# Reading the interface of a nanobody designed against TolA

The target is TolA, a cell envelope biogenesis protein from Alcaligenaceae, and the binder is a 126-residue nanobody. Residues are numbered sequentially along each chain, not by an antibody scheme.

Target sequence: MSIIKLSLSAIALSIPAVTFTAHAQTQAPMTNKEIDAQYKADQKKCDGLKGNDKDVCKKEAKATRDNAKADAKQAKKQAESRHDATKEKRNSAYDVAKEKCDAMSGNAKDACMADAKTRYGK

Starting nanobody: QVQLQESGGGLVMTGGSLRLSCAVSGRTFNIYAVAWFRQAPGKEREFVSGMLWNDGSTYSADSVKDRFTISRDKTKNTVYLQMNSLKPEDTAVYYCAAGQSGIPSLIGRPGFYDYWGQGTQVTVSS

Predicted complex (target, then binder):
């Protein structure tokens, strides 16, 4: 379809235009407490069914719980990876700034080091 | 709070088509199912078609499955019901509903859904 090819190529490559507004508002996944509470509610709703239909419903509820927990785990891993990457970039930038200060002496070196530490949270 | 707003209803002749829209707004992060129900005068509210949000699976009542198609636009948080080959028995108020869990066995049950729109009238004339 014509609209998809233009939107996907431009938006997917252009970070600011990737409809951040739309999916930035879809929020974080459920907490484990919320997931378990929903699971209990779903089990109770399944109790309105009989025989095999009830058994299938309960298995579906379990699958829904398991999928939600996998989503929460994925979100946590993404946050940790982003945090680690930011820290590594900041540490590398600090190392470069510190090396530049090593070409100085006396009060100039001390001021350079203080600025570098402030800039990179050291 | 989740709000649902239906649009697209109206008067149409037998054999015609309509496309209903359901705009879903508010705190939508826990919505995992959206469905259309309908209620004709003097009858119980009945399931028409529904969609599970996570995998896109769709379900339709046997009476409409060859004529009605449910779809969505995730960028607009909007669900559509394309109704083709309309018949007088399709005359009803159509309601959009949204639920917090995606249990396939429960998609046709009104009690499964936590949020409801106000409804849009569809009238199919002979």
């Amino acid at each position: 379809m014509s609209i998809i090819k233009l939107s996907l190529s431009a938006i997917a490559l252009s970070i600011p235009a990737v409809t951040f507004t739309a999916h930035a508002q879809t929020q974080a996944p459920m907490t484990n407490k919320e997931i378990d509470a929903q699971y209990k509610a779903d089990q109770k709703k399944c109790d309105g069914l009989k025989g095999n239909d009830k058994d299938v419903c309960k298995k579906e509820a379990k699958a829904t719980r398991d999928n939600a927990k996998a989503d929460a785990k994925q979100a946590k891993k993404q946050a940790e990876s982003r945090h680690d990457a930011t820290k590594e970039k900041r540490n590398s930038a600090y190392d470069v700034a510190k090396e530049k200060c090593d070409a100085m002496s006396g009060n100039a070196k001390d001021a350079c080091m203080a600025d570098a530490k402030t800039r990179y949270g050291k | 709070q989740v709000q649902l707003q239906e649009s697209g209803g109206g008067l149409v002749m037998t054999g015609g088509s309509l496309r209903l829209s359901c705009a879903v707004s508010g705190r939508t992060f826990n919505i995992y199912a959206v469905a259309w129900f309908r209620q004709a005068p003097g009858k119980e509210r009945e399931f028409v078609s529904g969609m599970l949000w996570n995998d896109g699976s769709t379900y339709s009542a046997d009476s409409v499955k060859d004529r009605f198609t449910i779809s969505r636009d995730k960028t607009k948080n909007t669900v559509y019901l394309q109704m083709n080959s309309l018949k007088p028995e399709d005359t009803a108020v159509y309601y959009c509903a949204a639920g917090q869990s995606g249990i396939p066995s429960l998609i046709g049950r009104p009690g499964f859904y936590d949020y409801w729109g106000q409804g849009t009238q569809v009238t199919v004339s002979s």

The starting design sits mainly on its CDR3 loop, which lies against a helical part of TolA. Its Ser101 hydrogen-bonds to the target's Gln38 and Asp42, and Ile103 rests against Asp42, Glu60, Ala61 and Thr64. Ser105 and the Phe112 backbone hydrogen-bond to TolA's Glu60 and Lys45, respectively. In CDR1, Phe29 and Tyr32 touch the target's Gln27 and Met30.

All structures and outcomes here come from computed models judged at the interface, not from measurements.

## Y32F, R109F, G111P and F112Q

Changing CDR1 and CDR3 together with Y32F, R109F, G111P and F112Q ranks worse than the start. Previously, Tyr32 touched TolA's Met30, Arg109 lay against Leu49, and Gly111 and Phe112 sat by Lys45. The variant has no reliable placement, so no single change can be blamed.

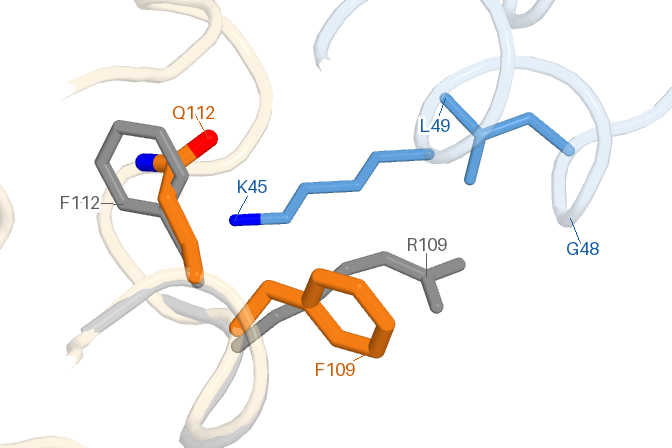
R109F and F112Q are overlaid on the earlier pose near Lys45, Gly48 and Leu49, with old side chains gray, new ones orange and target residues blue. The close-ups each come from a single predicted structure, whose polar contacts are dashed; the text follows the consensus of the predictions, so the two can differ.

## G108R

G108R, in CDR3, scores above the start and is carried forward. Neither glycine nor arginine makes a lasting target contact here, so the benefit looks indirect. The nanobody repositions, its Arg27 forming a salt bridge with TolA's Glu34 and its Phe29 reaching TolA's Ala28 and Pro29.

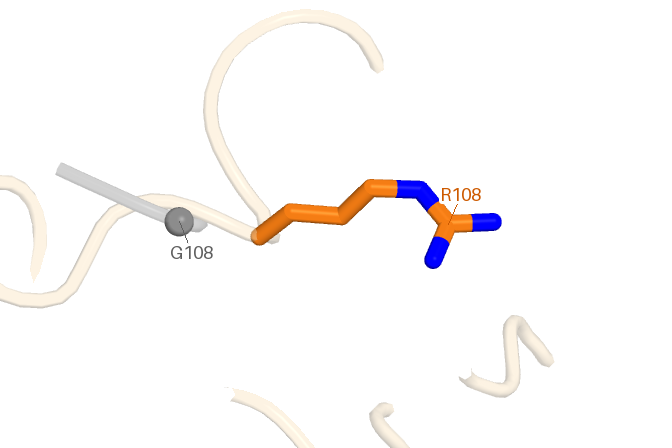
G108R is shown with no target residue close enough to draw.

## Q100Y

With Q100Y in CDR3, the variant ranks far better and becomes the best design so far. Gln100 hydrogen-bonded to TolA's Gln38. Tyrosine gives up that bond but lies against both Gln38 and Met30, whose flexible, nonpolar side chain suits an aromatic ring.

CDR1 gains too, which may be part of the benefit. Phe29 and Tyr32 engage the target's Asp71, and the binder's Asn30 hydrogen-bonds to the backbone of TolA's Met30.

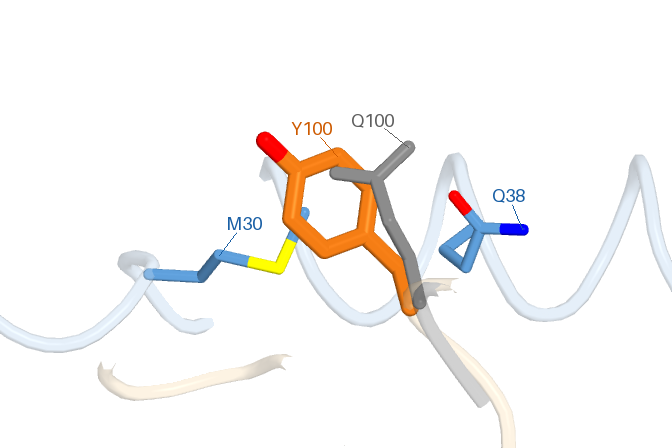
Q100Y is shown with TolA's Met30 and Gln38.

## F29W, Y100K, I103L and P104Y

The combination F29W, Y100K, I103L and P104Y scores far below the best design so far. In a shifted pose, Trp29 reaches less of TolA than phenylalanine did, and Lys100 only grazes Gln38 and Thr64. Leu103 spreads to the target's Lys45, Cys46 and Cys57, and Tyr104's backbone bonds to Glu60. These gains apparently cannot offset the losses, which include the hydrogen bonds from the binder's Asn30 and Tyr32.

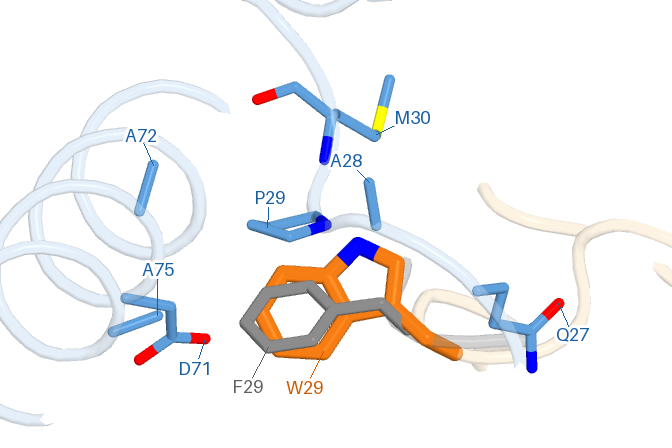
F29W is shown among target residues including Gln27, Pro29, Met30 and Asp71.

## Y32K

Y32K alone ranks far worse. Tyr32 rested on TolA's Ala68 and hydrogen-bonded to Asp71, whereas lysine finds no stable partner despite that nearby negative charge. The binder's Phe29 also leaves Asp71 and Ala75, and Tyr100 leaves Gln38, suggesting that Tyr32 supports its neighbors in this pose.

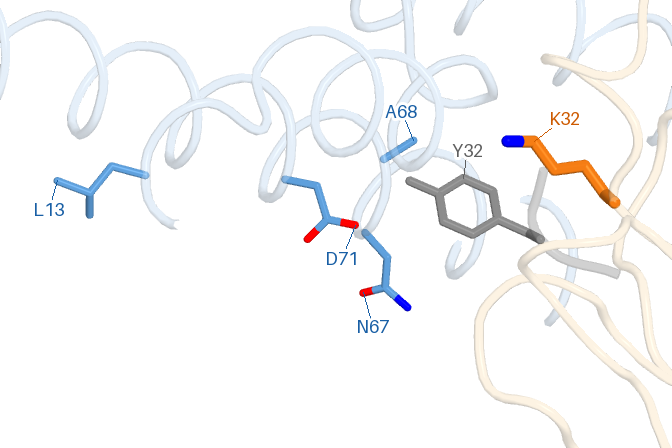
Y32K is shown near TolA's Asn67, Ala68 and Asp71.

## G99I

G99I, at the start of CDR3, scores below the best design so far. Glycine had no regular partner, and isoleucine only brushes TolA's Lys45. As the pose moves, Ile103 gains the target's Cys57 and Phe112 settles against Lys45, but Phe29, Asn30 and Tyr32 all lose contacts. The trade seems unfavorable in this background.

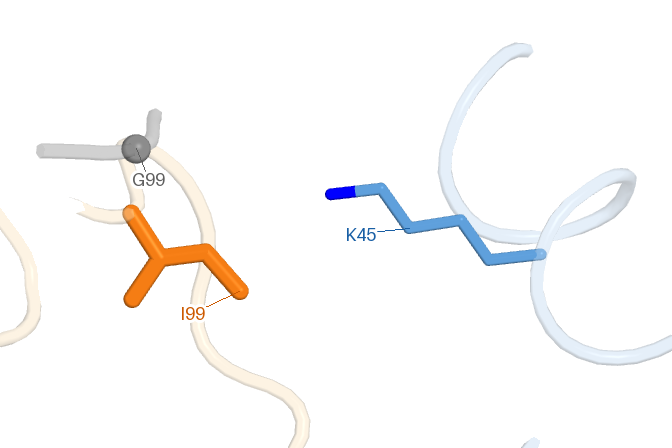
G99I is shown beside TolA's Lys45.

## Y32F, D55E, Y100I and P104Q

Together, Y32F, D55E, Y100I and P104Q rank far worse. Phe32 lacks the hydroxyl that bonded to TolA's Asp71 and loses steady contact as the pose shifts. Ile100 keeps the target's Gln38 but not Met30, and Gln104 meets Glu60 through its backbone. Position 55, in CDR2, stays unengaged. A loosened CDR1 is a plausible cause, though no change is isolated.

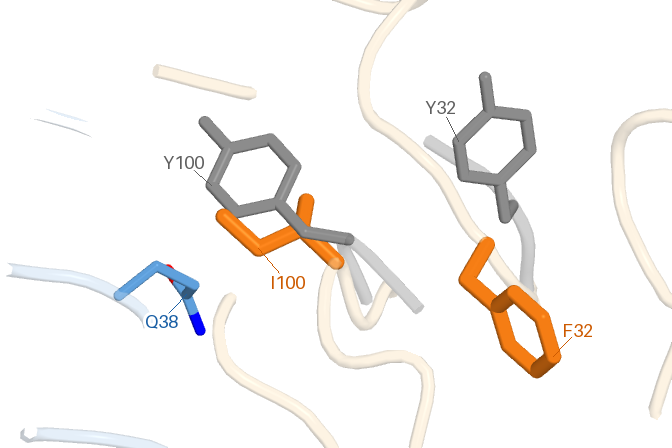
Y100I and Y32F are shown with TolA's Gln38, the old binder overlaid on the new pose.

## I103T

On its own, I103T scores far below the best design so far. Isoleucine lay against TolA's Asp42, Glu60 and Ala61, while the smaller, polar threonine touches Asp42 and Cys57. The shifted pose adds a backbone hydrogen bond between the binder's Gly102 and the target's Ala61 but costs CDR1 contacts. Nonpolar bulk probably matters here, since even acidic side chains offer carbon stems to pack against.

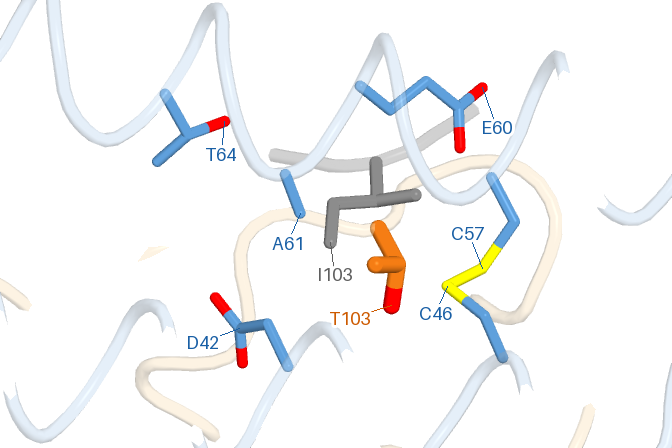
I103T is shown among target residues including Asp42, Cys57, Glu60 and Ala61.

## F29D

The variant carrying F29D ranks far worse. Phenylalanine spanned TolA's Gln27, Ala28, Pro29, Asp71 and Ala75, and aspartate retains only Gln27. A short acid is likely a poor match for a partly nonpolar patch with its own negative charge. The binder moves, gaining CDR3 contacts with the target's Lys45 and Cys57 but losing the Asn30 and Tyr32 hydrogen bonds.

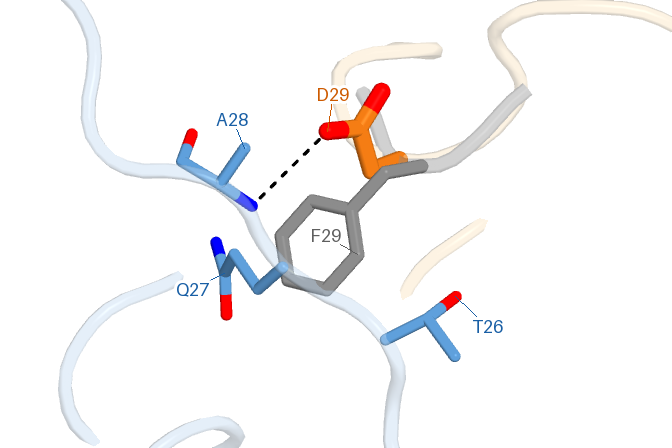
F29D is shown with TolA's Thr26, Gln27 and Ala28, the old binder overlaid on the new pose.

## F112Y

Adding a hydroxyl through F112Y ranks worse. Both residues make the same backbone hydrogen bond to TolA's Lys45, so the contacts do not explain the drop.

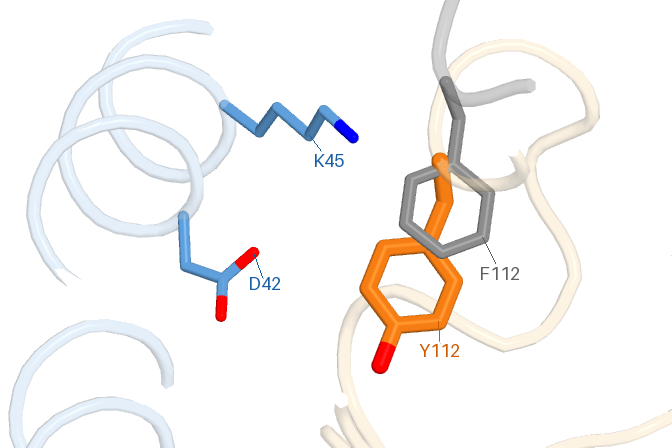
F112Y is shown near TolA's Asp42 and Lys45.

## Y32K, G99I, Y100T and G102S

Combining Y32K, G99I, Y100T and G102S scores above the best design so far, and all four are carried forward. Lys32 gives up TolA's Ala68 and Asp71 and only skims Met30 and Gln38, while Ile99 brushes Lys45. Thr100 replaces the ring's packing with a backbone hydrogen bond to Gln38. Ser102 lightly touches Thr64, to which the glycine backbone had bonded.

The pose shifts to lean more on CDR3. The binder's Arg27 and Phe29 lose contacts, but Arg109 forms a salt bridge with TolA's Asp53, Ser101 meets Lys45 and Ile103 meets Thr64. Y32K and G99I each ranked worse alone, so their effects appear to depend on context, and the credit belongs to the set.

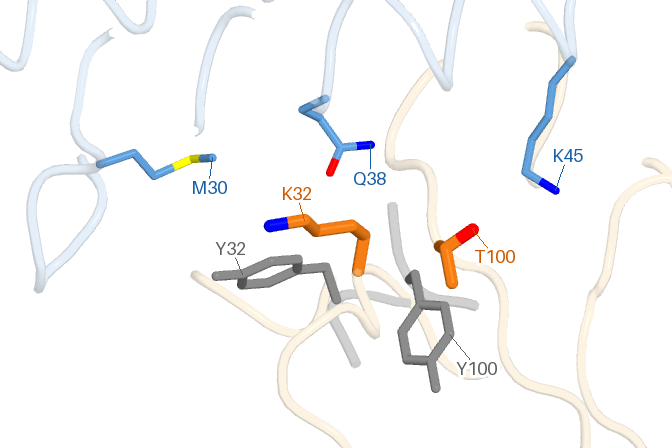
Y100T and Y32K are shown with TolA's Met30, Gln38 and Lys45, the old binder overlaid on the new pose.

## S101K, S102H, S105K and L106Y

Enlarging CDR3 side chains with S101K, S102H, S105K and L106Y ranks far worse. Ser101 and Ser105 had hydrogen-bonded to TolA's Asp42 and Glu60, Ser102 skimmed Thr64, and Leu106 lay against Lys45 and Cys57. Lysines might seem to suit those acids, but the model cannot place the variant with confidence, perhaps because of crowding.

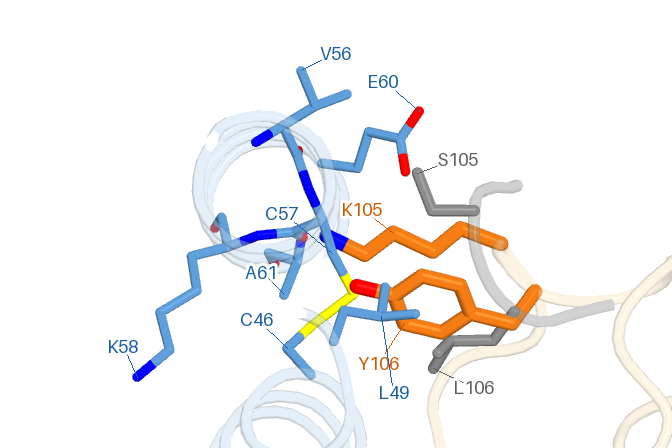
S105K and L106Y are overlaid on the earlier pose near target residues including Leu49, Val56, Cys57 and Glu60.

## S102Q

S102Q ranks about level with the best design so far and is not kept. Glutamine rests more fully against TolA's Thr64 than serine does, so this position seems to have room for a longer polar side chain without rewarding it.

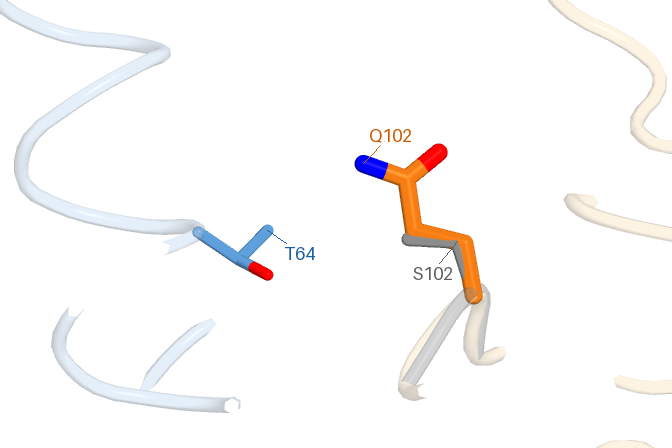
S102Q is shown with TolA's Thr64, the old binder overlaid on the new pose.

## D114Y

D114Y, late in CDR3, scores far below the best design so far. Aspartate formed a salt bridge with TolA's Lys45, and neutral tyrosine finds no lasting contact. The pose shifts, and the binder's Ser101 and Phe112 lose contacts with that lysine too. The charge pair probably organizes this part of the interface.

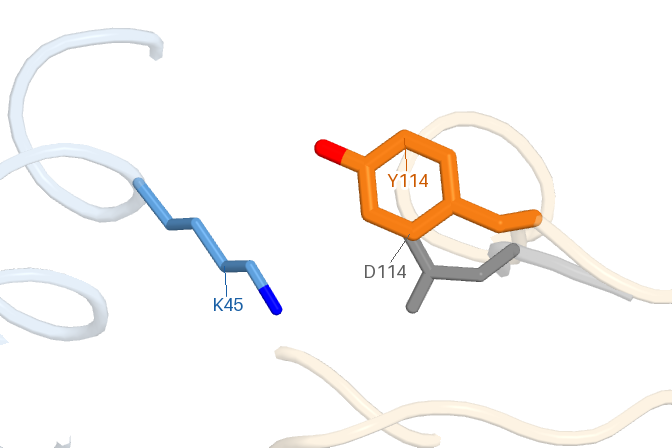
D114Y is shown with TolA's Lys45, the old binder overlaid on the new pose.

## T100Q, S101K, I103L and P104N

The set T100Q, S101K, I103L and P104N ranks far worse. The original residues ran along TolA's Gln38, Asp42, Lys45, Glu60, Ala61 and Thr64. No trustworthy pose emerges after the changes, so their separate effects are unknown.

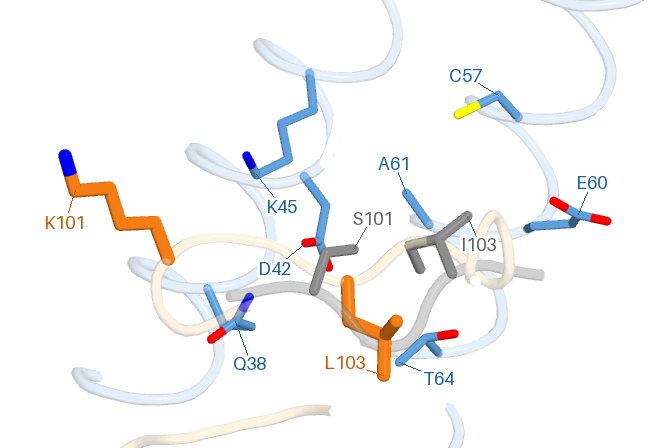
I103L and S101K are overlaid on the earlier pose near target residues including Asp42, Lys45, Glu60 and Ala61.

## S105N

Although chemically modest, S105N scores far below the best design so far. Serine nestled against TolA's Cys57 and hydrogen-bonded to Glu60 through both side chain and backbone. With asparagine the binder's placement becomes uncertain, suggesting that this spot needs serine's small size or precise hydroxyl geometry.

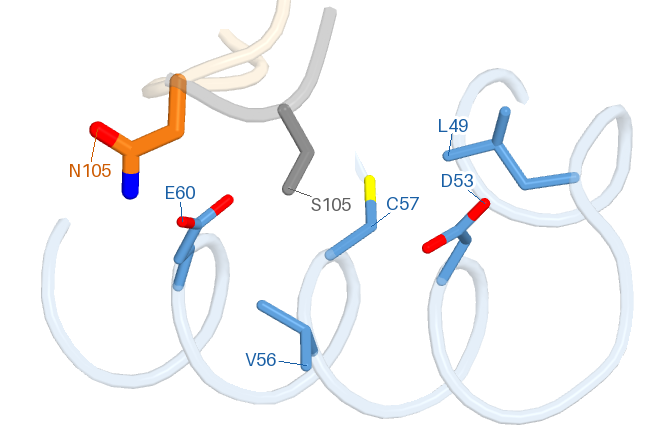
S105N is overlaid on the earlier pose near target residues including Val56, Cys57 and Glu60.

## N54R, I103V, L106F and F112Y

A variant with N54R, I103V, L106F and F112Y ranks far worse. Asn54, in CDR2, only grazed TolA's Thr26 and Gln27. The others were well seated, with Ile103 by the target's Ala61, Leu106 on Lys45 and Cys57, and Phe112 on Lys45, Gly48 and Leu49. Disturbed packing is a reasonable guess, but there is no dependable pose to check.

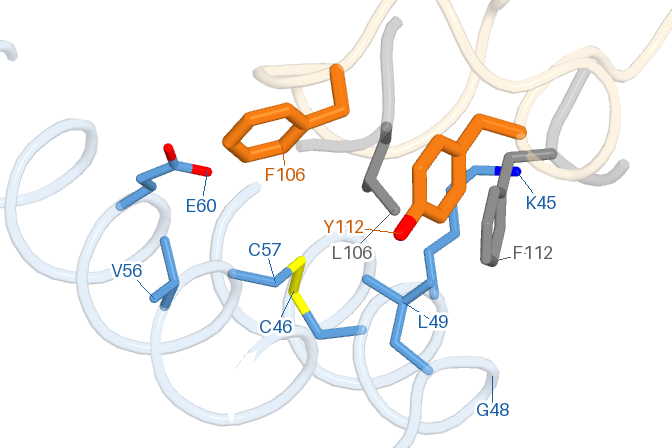
F112Y and L106F are overlaid on the earlier pose near target residues including Lys45, Gly48, Leu49 and Cys57.

## What TolA wants from a binder

The best design overall differs from the start by Y32K, G99I, Q100T, G102S and G108R. It ranks far better than the start, with moderate confidence in its predicted interface.

Final nanobody: QVQLQESGGGLVMTGGSLRLSCAVSGRTFNIKAVAWFRQAPGKEREFVSGMLWNDGSTYSADSVKDRFTISRDKTKNTVYLQMNSLKPEDTAVYYCAAITSSIPSLIRRPGFYDYWGQGTQVTVSS

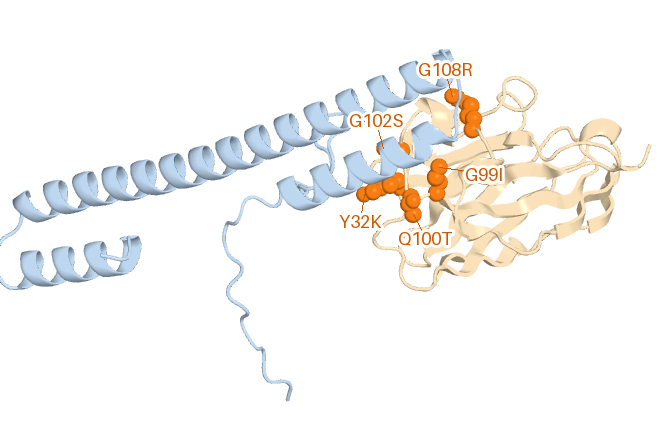
The final complex shows TolA in pale blue and the nanobody in pale orange, with changed side chains as orange spheres.

The predictions favor a CDR3 fitted closely against TolA's helices. Single changes give the clearest support for serine at binder position 105, facing the target's Cys57 and Glu60, nonpolar isoleucine at 103, by Asp42 and Ala61, and aspartate at 114, paired with Lys45. Phenylalanine is also preferred to tyrosine at 112.

The binder's Thr100, Ser101, Pro104, Leu106 and Arg109 complete the modelled interface, with Arg109 pairing with TolA's Asp53, though none is tested alone. Arg108 seems to help indirectly, and position 102 accepts serine or glutamine. Aromatic residues at 29, 32 and 100 are favored in the pose that leans on CDR1, but the final design does without the tyrosines at 32 and 100.

The models argue against enlarging Ser105, swapping Ile103 for a small polar residue, removing the charge at 114, or changing several well-seated CDR3 residues at once.